# Side-chain substitutions in a nanobody against a DinB-like protein

The target is a DinB-like domain-containing protein from Acidobacteriota, possibly a single domain of it: MADLLEALVQIKALAETPPRVAELLRLAPPDAWRRRPDQGVWTPVEVLAHLADAELFFGTRTRLVLTSERPFLQPFQGAVLAELAGYNSWPPAVAFERFRSRRVETLELLSSCSAAGLARVGVHPVRGETSVADLVALALAHDTDHVGQMRERLGIAVALDRGEAEAVWRR

The starting binder is a nanobody (VHH): EVQLVESGGGLVQTGGSLRLSCTASGSIFTNIELGWYRQVPGTQYELVAGITTSGSTNYEDSVKGRFTISRDNAKNTLYLQMNSLKPEDTGMYYCAGVDVTKLDLSWGQGTQVTVSS

Folding the sequences together gives this model.
């Protein structure tokens, strides 16, 4: 089905997120990761820590859908957890390693899914019936948004090559 | 923190119509997936209709063709147009929203819809 092919492409795209974040970690100075842009706006490390914890959530939802009939896809209170866990105090390298390792586990699980597995559904709070393939699409959109937020808040221009990016961040 | 406030509920006769509204504040509205739930007292919550950030819609089978969900991003408002109402549509209707970036779920306080026979 066209949905299966799209899901497989999107699963491969999920594998590209950790290298993209690793590049941001290499390019930006450590103090940029904790700089708060405005009151009530997450810092780059808070965004990265959120990605790491959201990955546990994505992995858990995926496992529940694969093992249960139409499970309720329990909400994740990301803003509450960010405050409770003190995300801005996390070392950026630790937040990254948590995200990376959890993403690897999720990708291994997804790589073993049949077409029937990818079509299994849970019940999302707002979207209703939501397949594993739909969860993949949601995760990819979530990755894309947060990587963009990190790049912007770190001050890394999208078009800069590696040499230009290092010159911008010399502080 | 998204805050959601419903309005538009009331008493209506079978076959009548109501339009529910839900106004959102405290977050970027275009980042929020929105839906309407209903509950008959003593029963579980039922997702009636949902609408994504891109405008894709989803309806519970018993309301298809009668209810229309829509959003007005300029007014930060979600709507539910309910036509051809039946007594079984009676219940408390809740606006719910999921912020797609923070993954937070928020609920409104609800608005009562009563359909008399």
């Amino acid at each position: 089905m066209a949905d299966l092919l799209e899901a497989l492409v999107q699963i491969k795209a999920l594998a590209e997120t950790p290298p993209r974040v690793a590049e941001l970690l290499r390019l930006a100075p450590p103090d940029a990761w904790r700089r708060r842009p405005d009151q009530g706006v997450w810092t780059p490390v808070e965004v990265l820590a959120h990605l790491a914890d959201a990955e546990l959530f994505f992995g858990t939802r995926t496992r529940l859908v694969l093992t249960s009939e139409r499970p309720f896809l329990q909400p994740f209170q990301g803003a509450v957890l960010a405050e409770l866990a003190g995300y801005n105090s996390w070392p950026p390298a630790v937040a990254f390693e948590r995200f990376r390792s959890r993403r690897v586990e999720t990708l291994e699980l997804l790589s073993s899914c049949s077409a029937a597995g990818l079509a299994r559904v849970g019940v999302h709070p707002v979207r209703g019936e939501t397949s594993v393939a739909d969860l993949v699409a949601l995760a990819l959109a979530h990755d894309t948004d947060h990587v963009g937020q990190m790049r912007e808040r770190l001050g890394i221009a999208v078009a800069l090559d590696r040499g230009e990016a290092e010159a911008v961040w010399r502080r | 923190e998204v805050q959601l406030v419903e309005s538009g509920g009331g008493l209506v006769q079978t076959g009548g119509s109501l339009r529910l509204s839900c106004t959102a504040s405290g977050s970027i509205f275009t980042n929020i997936e929105l839906g309407w739930y209903r509950q008959v007292p003593g029963t579980q919550y039922e997702l009636v209709a949902g609408i994504t950030t891109s405008g894709s819609t989803n309806y519970e089978d018993s309301v298809k063709g009668r209810f229309t969900i829509s959003r007005d991003n300029a007014k930060n408002t979600l709507y539910l147009q309910m036509n051809s109402l039946k007594p079984e549509d009676t219940g408390m209707y809740y606006c719910a929203g999921v912020d797609v970036t923070k993954l937070d779920l928020s609920w409104g306080q609800g608005t009562q819809v009563t359909v008399s026979s």

The site combines helical target residues, including His50, Ala79, His142, Asp145, His146 and Arg153, with loop residues around Trp42, Pro75 to Gln77, and His124 to Gly128. Numbering runs sequentially along each chain, without an antibody scheme.

All structures and binding outcomes here are computed, not measured. Each design makes one substitution in the reference, the best binder so far. The first reference is the starting nanobody, which has no reliable predicted placement on the target.

## 1. D104S

Problem. Binder Asp104, in CDR3, becomes serine. Is D104S a predicted upgrade?

Solution. No, a downgrade. Serine is shorter and gives up the negative charge. Neither version docks convincingly, so no particular contact can be blamed. Asp104 stays.

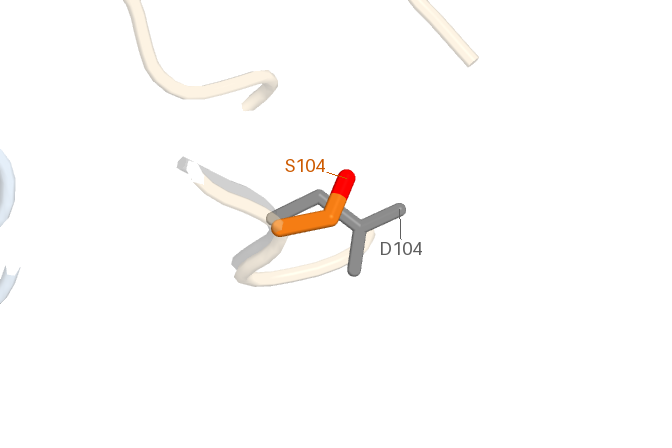
D104S, with the old binder laid onto the new pose and no target residue near enough to draw; close-ups show old side chains in gray, new ones in orange and target residues in blue. Here and below, any dashes link polar atoms that lie close in one sampled model; a bond that most other predictions lack is treated as absent in the text.

## 2. L105P

Problem. Binder Leu105, in CDR3, becomes proline. Would the binder be expected to bind better or worse after L105P?

Solution. Worse, apparently. Proline restricts the backbone and removes its amide hydrogen, which may not suit this loop. With both poses uncertain, that remains a guess. Leu105 stays.

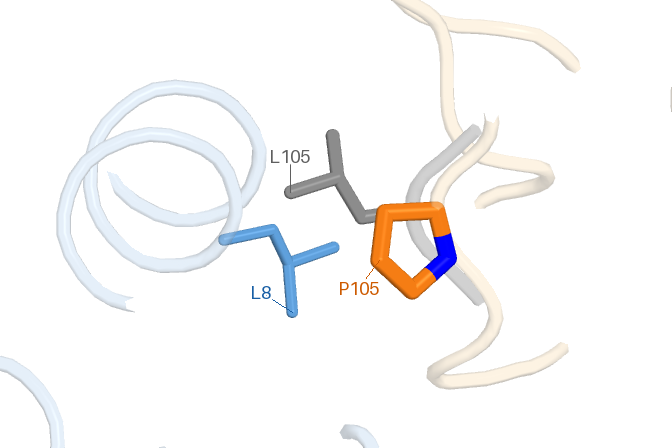
L105P near target Leu8, with the old binder laid onto the new pose.

## 3. L103F

Problem. Binder Leu103, in CDR3, becomes phenylalanine. Does L103F strengthen or weaken the modelled complex?

Solution. It weakens it. A larger, flatter hydrophobic side chain replaces a branched one, but the binder still finds no dependable position. The reference is unchanged.

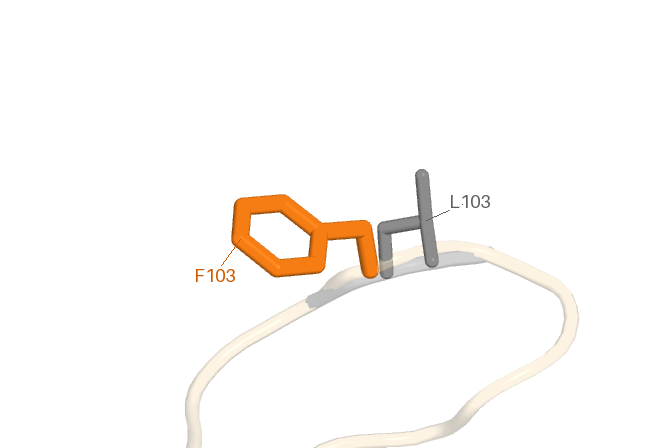
L103F, with the old binder laid onto the new pose and no target residue near enough to draw.

## 4. L103N

Problem. Binder Leu103 becomes asparagine. Is L103N a predicted upgrade?

Solution. No, a downgrade. Asparagine roughly keeps leucine's shape while making it polar. The pose remains too uncertain to show why that hurts, and leucine is retained.

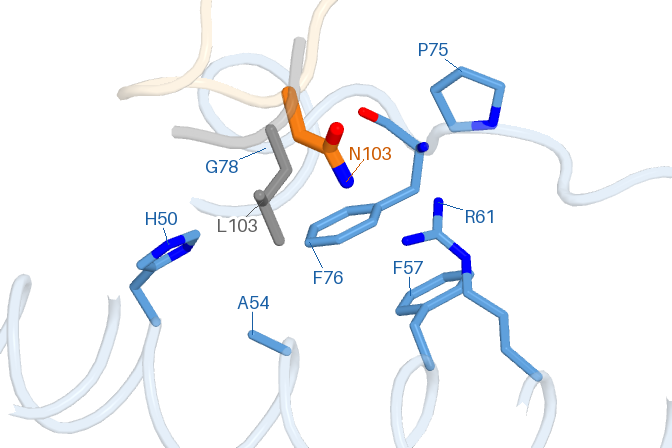
L103N among target His50, Ala54, Phe57, Arg61, Pro75, Phe76 and Gly78.

## 5. N58Y

Problem. Binder Asn58, in CDR2, becomes tyrosine. Would predicted binding be better or worse after N58Y?

Solution. Worse. A compact amide gives way to a bulky aromatic ring, and there is no trustworthy interface on either side to explain the result. Asn58 stays.

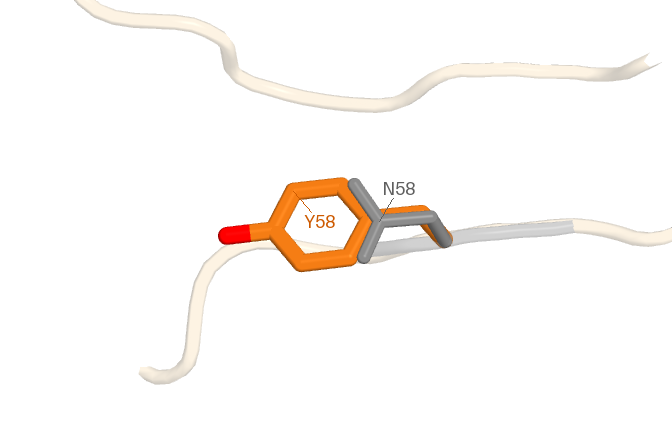
N58Y, with the old binder laid onto the new pose and no target residue near enough to draw.

## 6. E33Y

Problem. Binder Glu33, in CDR1, becomes tyrosine. Does E33Y strengthen or weaken the predicted complex?

Solution. It weakens it. Tyrosine offers aromatic surface at the cost of a negative charge. Docking stays unresolved, so the two effects cannot be separated. Glu33 stays.

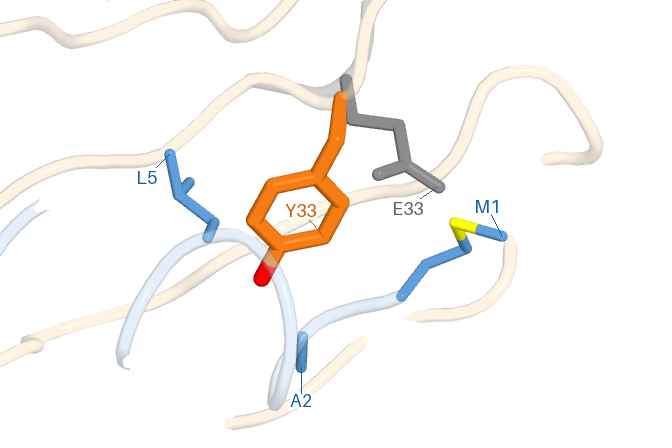
E33Y near target Met1, Ala2 and Leu5, with the old binder laid onto the new pose.

## 7. L34V

Problem. Binder Leu34, in CDR1, becomes valine. Is L34V a computed upgrade?

Solution. No, a downgrade. This position usually faces a nanobody's core, so a shorter side chain might support the loop less well. No reliable contacts are available to test that idea. Leu34 stays.

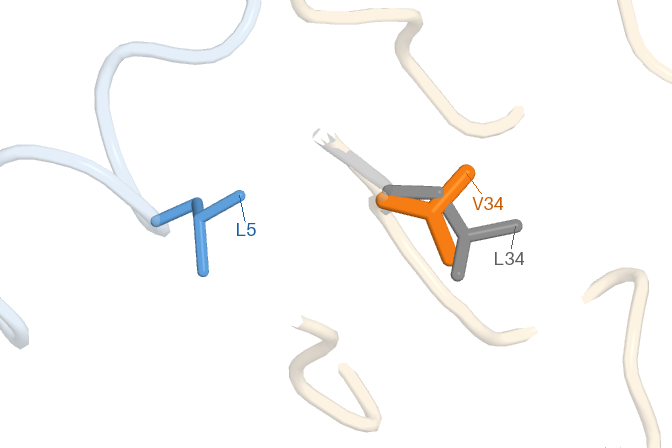
L34V near target Leu5, with the old binder laid onto the new pose.

## 8. L103K

Problem. Binder Leu103 becomes lysine. Should the modelled binder bind better or worse after L103K?

Solution. Worse, and its placement is still in doubt. Aromatic, polar and positively charged replacements have all lost to leucine, suggesting that both its shape and its hydrophobicity matter. Leu103 stays.

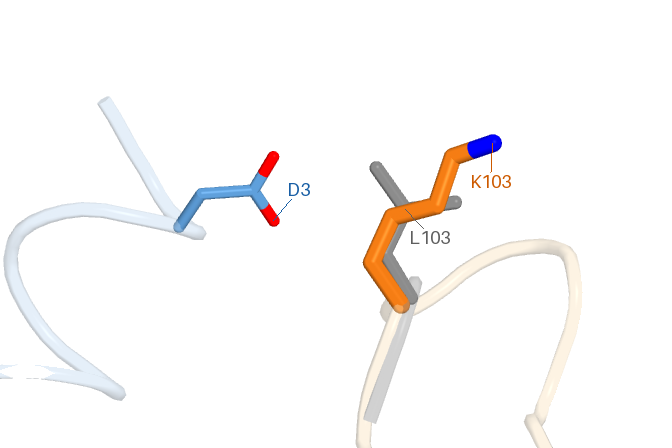
L103K near target Asp3, with the old binder laid onto the new pose.

## 9. A96G

Problem. Binder Ala96, at the base of CDR3, becomes glycine. Does A96G strengthen or weaken the modelled complex?

Solution. It weakens it. Removing the methyl group leaves less to pack with and frees the backbone. Either could matter, but neither binder is placed well enough to tell. The reference is unchanged.

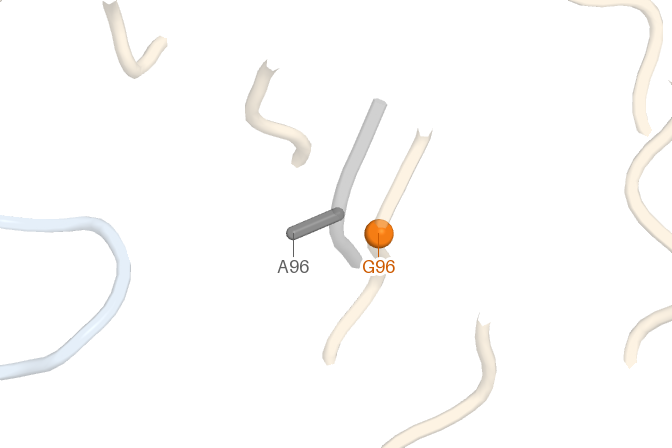
A96G, with no target residue near enough to draw.

## 10. A96M

Problem. Binder Ala96 becomes methionine. Is A96M a predicted upgrade?

Solution. Yes, an upgrade. The binder now takes a credible pose, with Met96 resting against target Pro125 and Val126. A long, flexible, nonpolar side chain plausibly reaches this hydrophobic stretch of loop where alanine and glycine cannot. This design becomes the reference.

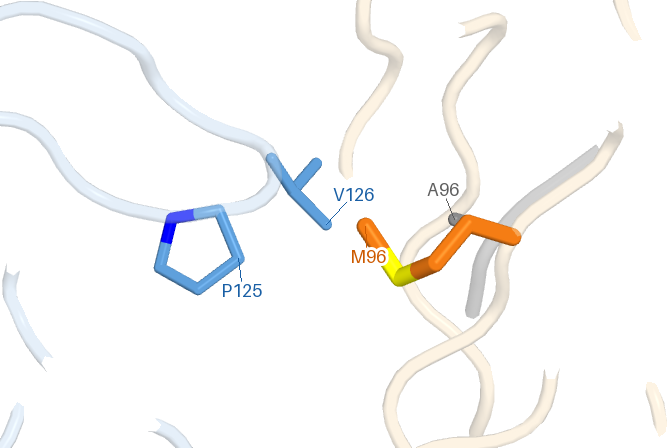
A96M beside target Pro125 and Val126.

## 11. T52I

Problem. Binder Thr52, in CDR2, becomes isoleucine. Would the binder be expected to bind better or worse after T52I?

Solution. Worse. Thr52 lies against target Arg127, whereas with isoleucine the binder's placement becomes uncertain again. A small polar residue may suit the arginine's surroundings better than a larger hydrocarbon. Thr52 stays.

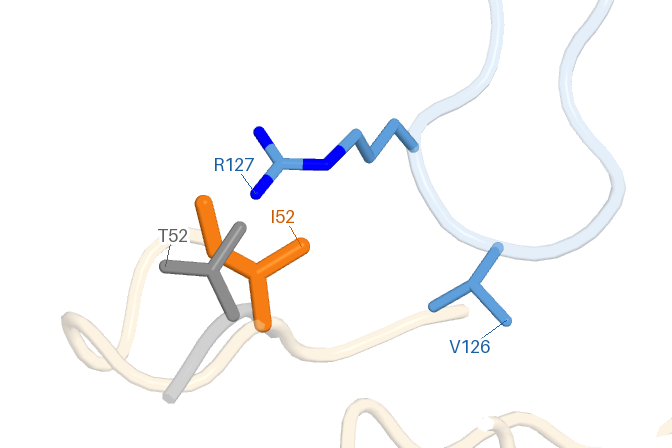
T52I beside target Val126 and Arg127.

## 12. T101R

Problem. Binder Thr101, in CDR3, becomes arginine. Does T101R strengthen or weaken the predicted complex?

Solution. It strengthens it. The backbone at this position hydrogen-bonds to target His50, His142 and His146 both before and after. Arginine adds a salt bridge to target Asp145, which probably outweighs the repulsion from nearby target Arg153. This design, carrying Met96 and Arg101, becomes the reference.

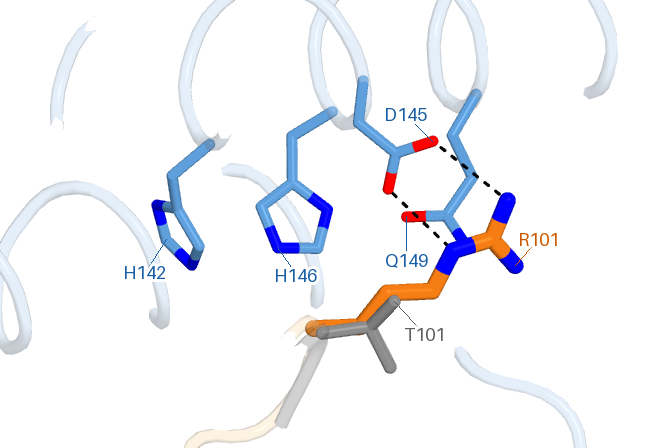
T101R beside target His142, Asp145, His146 and Gln149.

## 13. K102R

Problem. Binder Lys102, in CDR3, becomes arginine. Is K102R a predicted upgrade?

Solution. No, more of a sidegrade. Both residues lie against target Trp42 and share a backbone-to-backbone hydrogen bond with target Gly78. Arginine also bonds to the backbone of target Gly40, without clear benefit, perhaps because water competes for that bond. Lys102 stays.

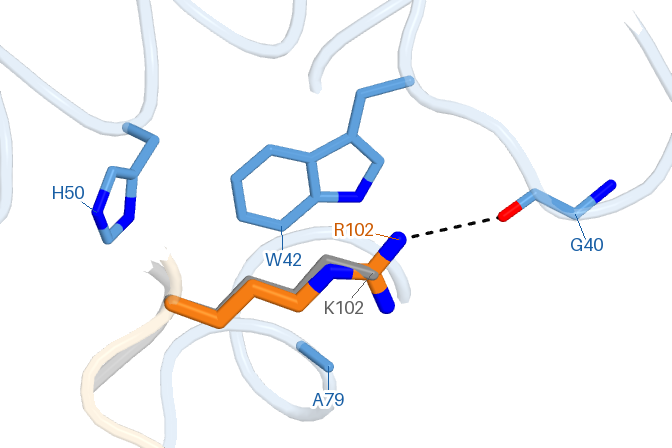
K102R beside target Gly40, Trp42, His50 and Ala79.

## 14. I51S

Problem. Binder Ile51, in CDR2, becomes serine. Would predicted binding be better or worse after I51S?

Solution. Worse. Both residues only graze target Val126, so the contacts do not explain the loss. Isoleucine here normally packs into the nanobody itself, and serine may leave CDR2 poorly supported. Ile51 stays.

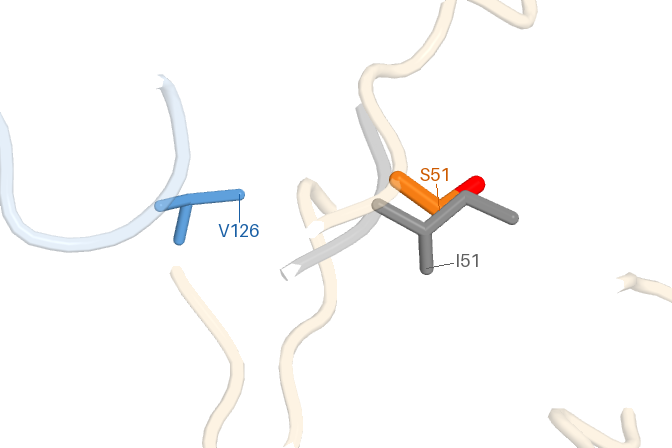
I51S beside target Val126.

## 15. L105F

Problem. Binder Leu105, in CDR3, becomes phenylalanine. Does L105F strengthen or weaken the modelled complex?

Solution. It strengthens it greatly. Leucine touches target Pro75 and hydrogen-bonds through its backbone to target Gln77. Phenylalanine keeps both interactions and extends the packing to target Phe76 and Gln77. A broad ring probably covers this loop better than either leucine or proline.

Elsewhere, binder Leu47 gains contact with target Val126, and binder Asn58 gains a hydrogen bond to that residue's backbone, so a wider settling of the interface may contribute. This design becomes the reference.

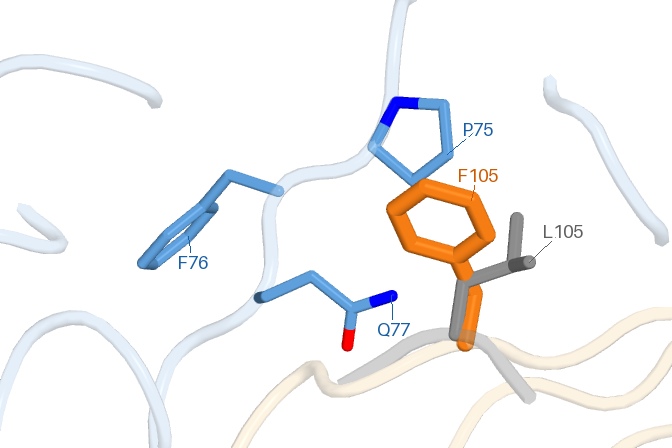
L105F beside target Pro75, Phe76 and Gln77.

## What the target wants from a binder

The best design overall combines A96M, T101R and L105F. It is predicted to bind far better than the start, with a confidently modelled interface.

Its sequence is: EVQLVESGGGLVQTGGSLRLSCTASGSIFTNIELGWYRQVPGTQYELVAGITTSGSTNYEDSVKGRFTISRDNAKNTLYLQMNSLKPEDTGMYYCMGVDVRKLDFSWGQGTQVTVSS

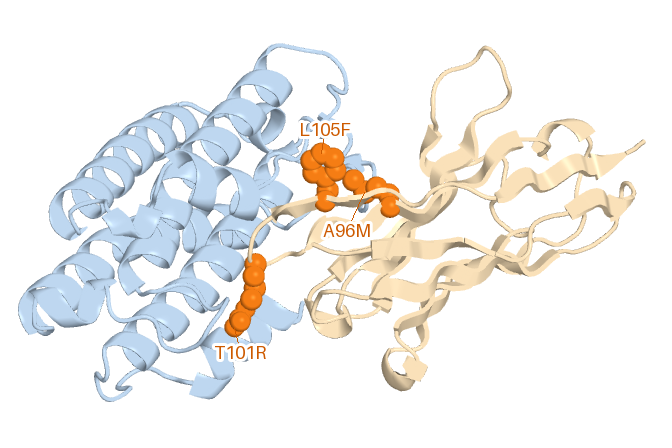
The whole final complex, with the target in pale blue, the binder in pale orange and side chains that differ from the start as orange spheres.

The predictions favor a CDR3 that mixes charge with hydrophobic packing. Binder position 101 suits arginine, which pairs with target Asp145 while its backbone meets the histidines. Position 102 accepts lysine or arginine against target Trp42. Binder Leu103 nestles against target His50, Phe76 and His142, and binder Asp104 hydrogen-bonds to the backbone of target Gly78 and Ala79. Position 105 favors an aromatic ring across target Pro75 to Gln77.

The target loop from Pro125 to Arg127 provides the other anchor. Its Val126 is covered by binder Glu33, Leu47 and Val98, while binder Tyr37 and Asn58 hydrogen-bond to the loop's backbone. Target Arg127 forms a salt bridge with binder Glu33 and lies against binder Thr52 and Asn58, so an acid and compact polar residues appear to suit it. Methionine is favored at binder position 96, although its early contact with this loop is not evident in the final model.

The predictions disfavor isoleucine at binder position 52 and serine at 51. They also disfavor tyrosine at 33 or 58, valine at 34, glycine at 96, serine at 104, proline at 105, and phenylalanine, asparagine or lysine at 103. That second group is tested only on the poorly placed starting binder, so it says less about the final interface.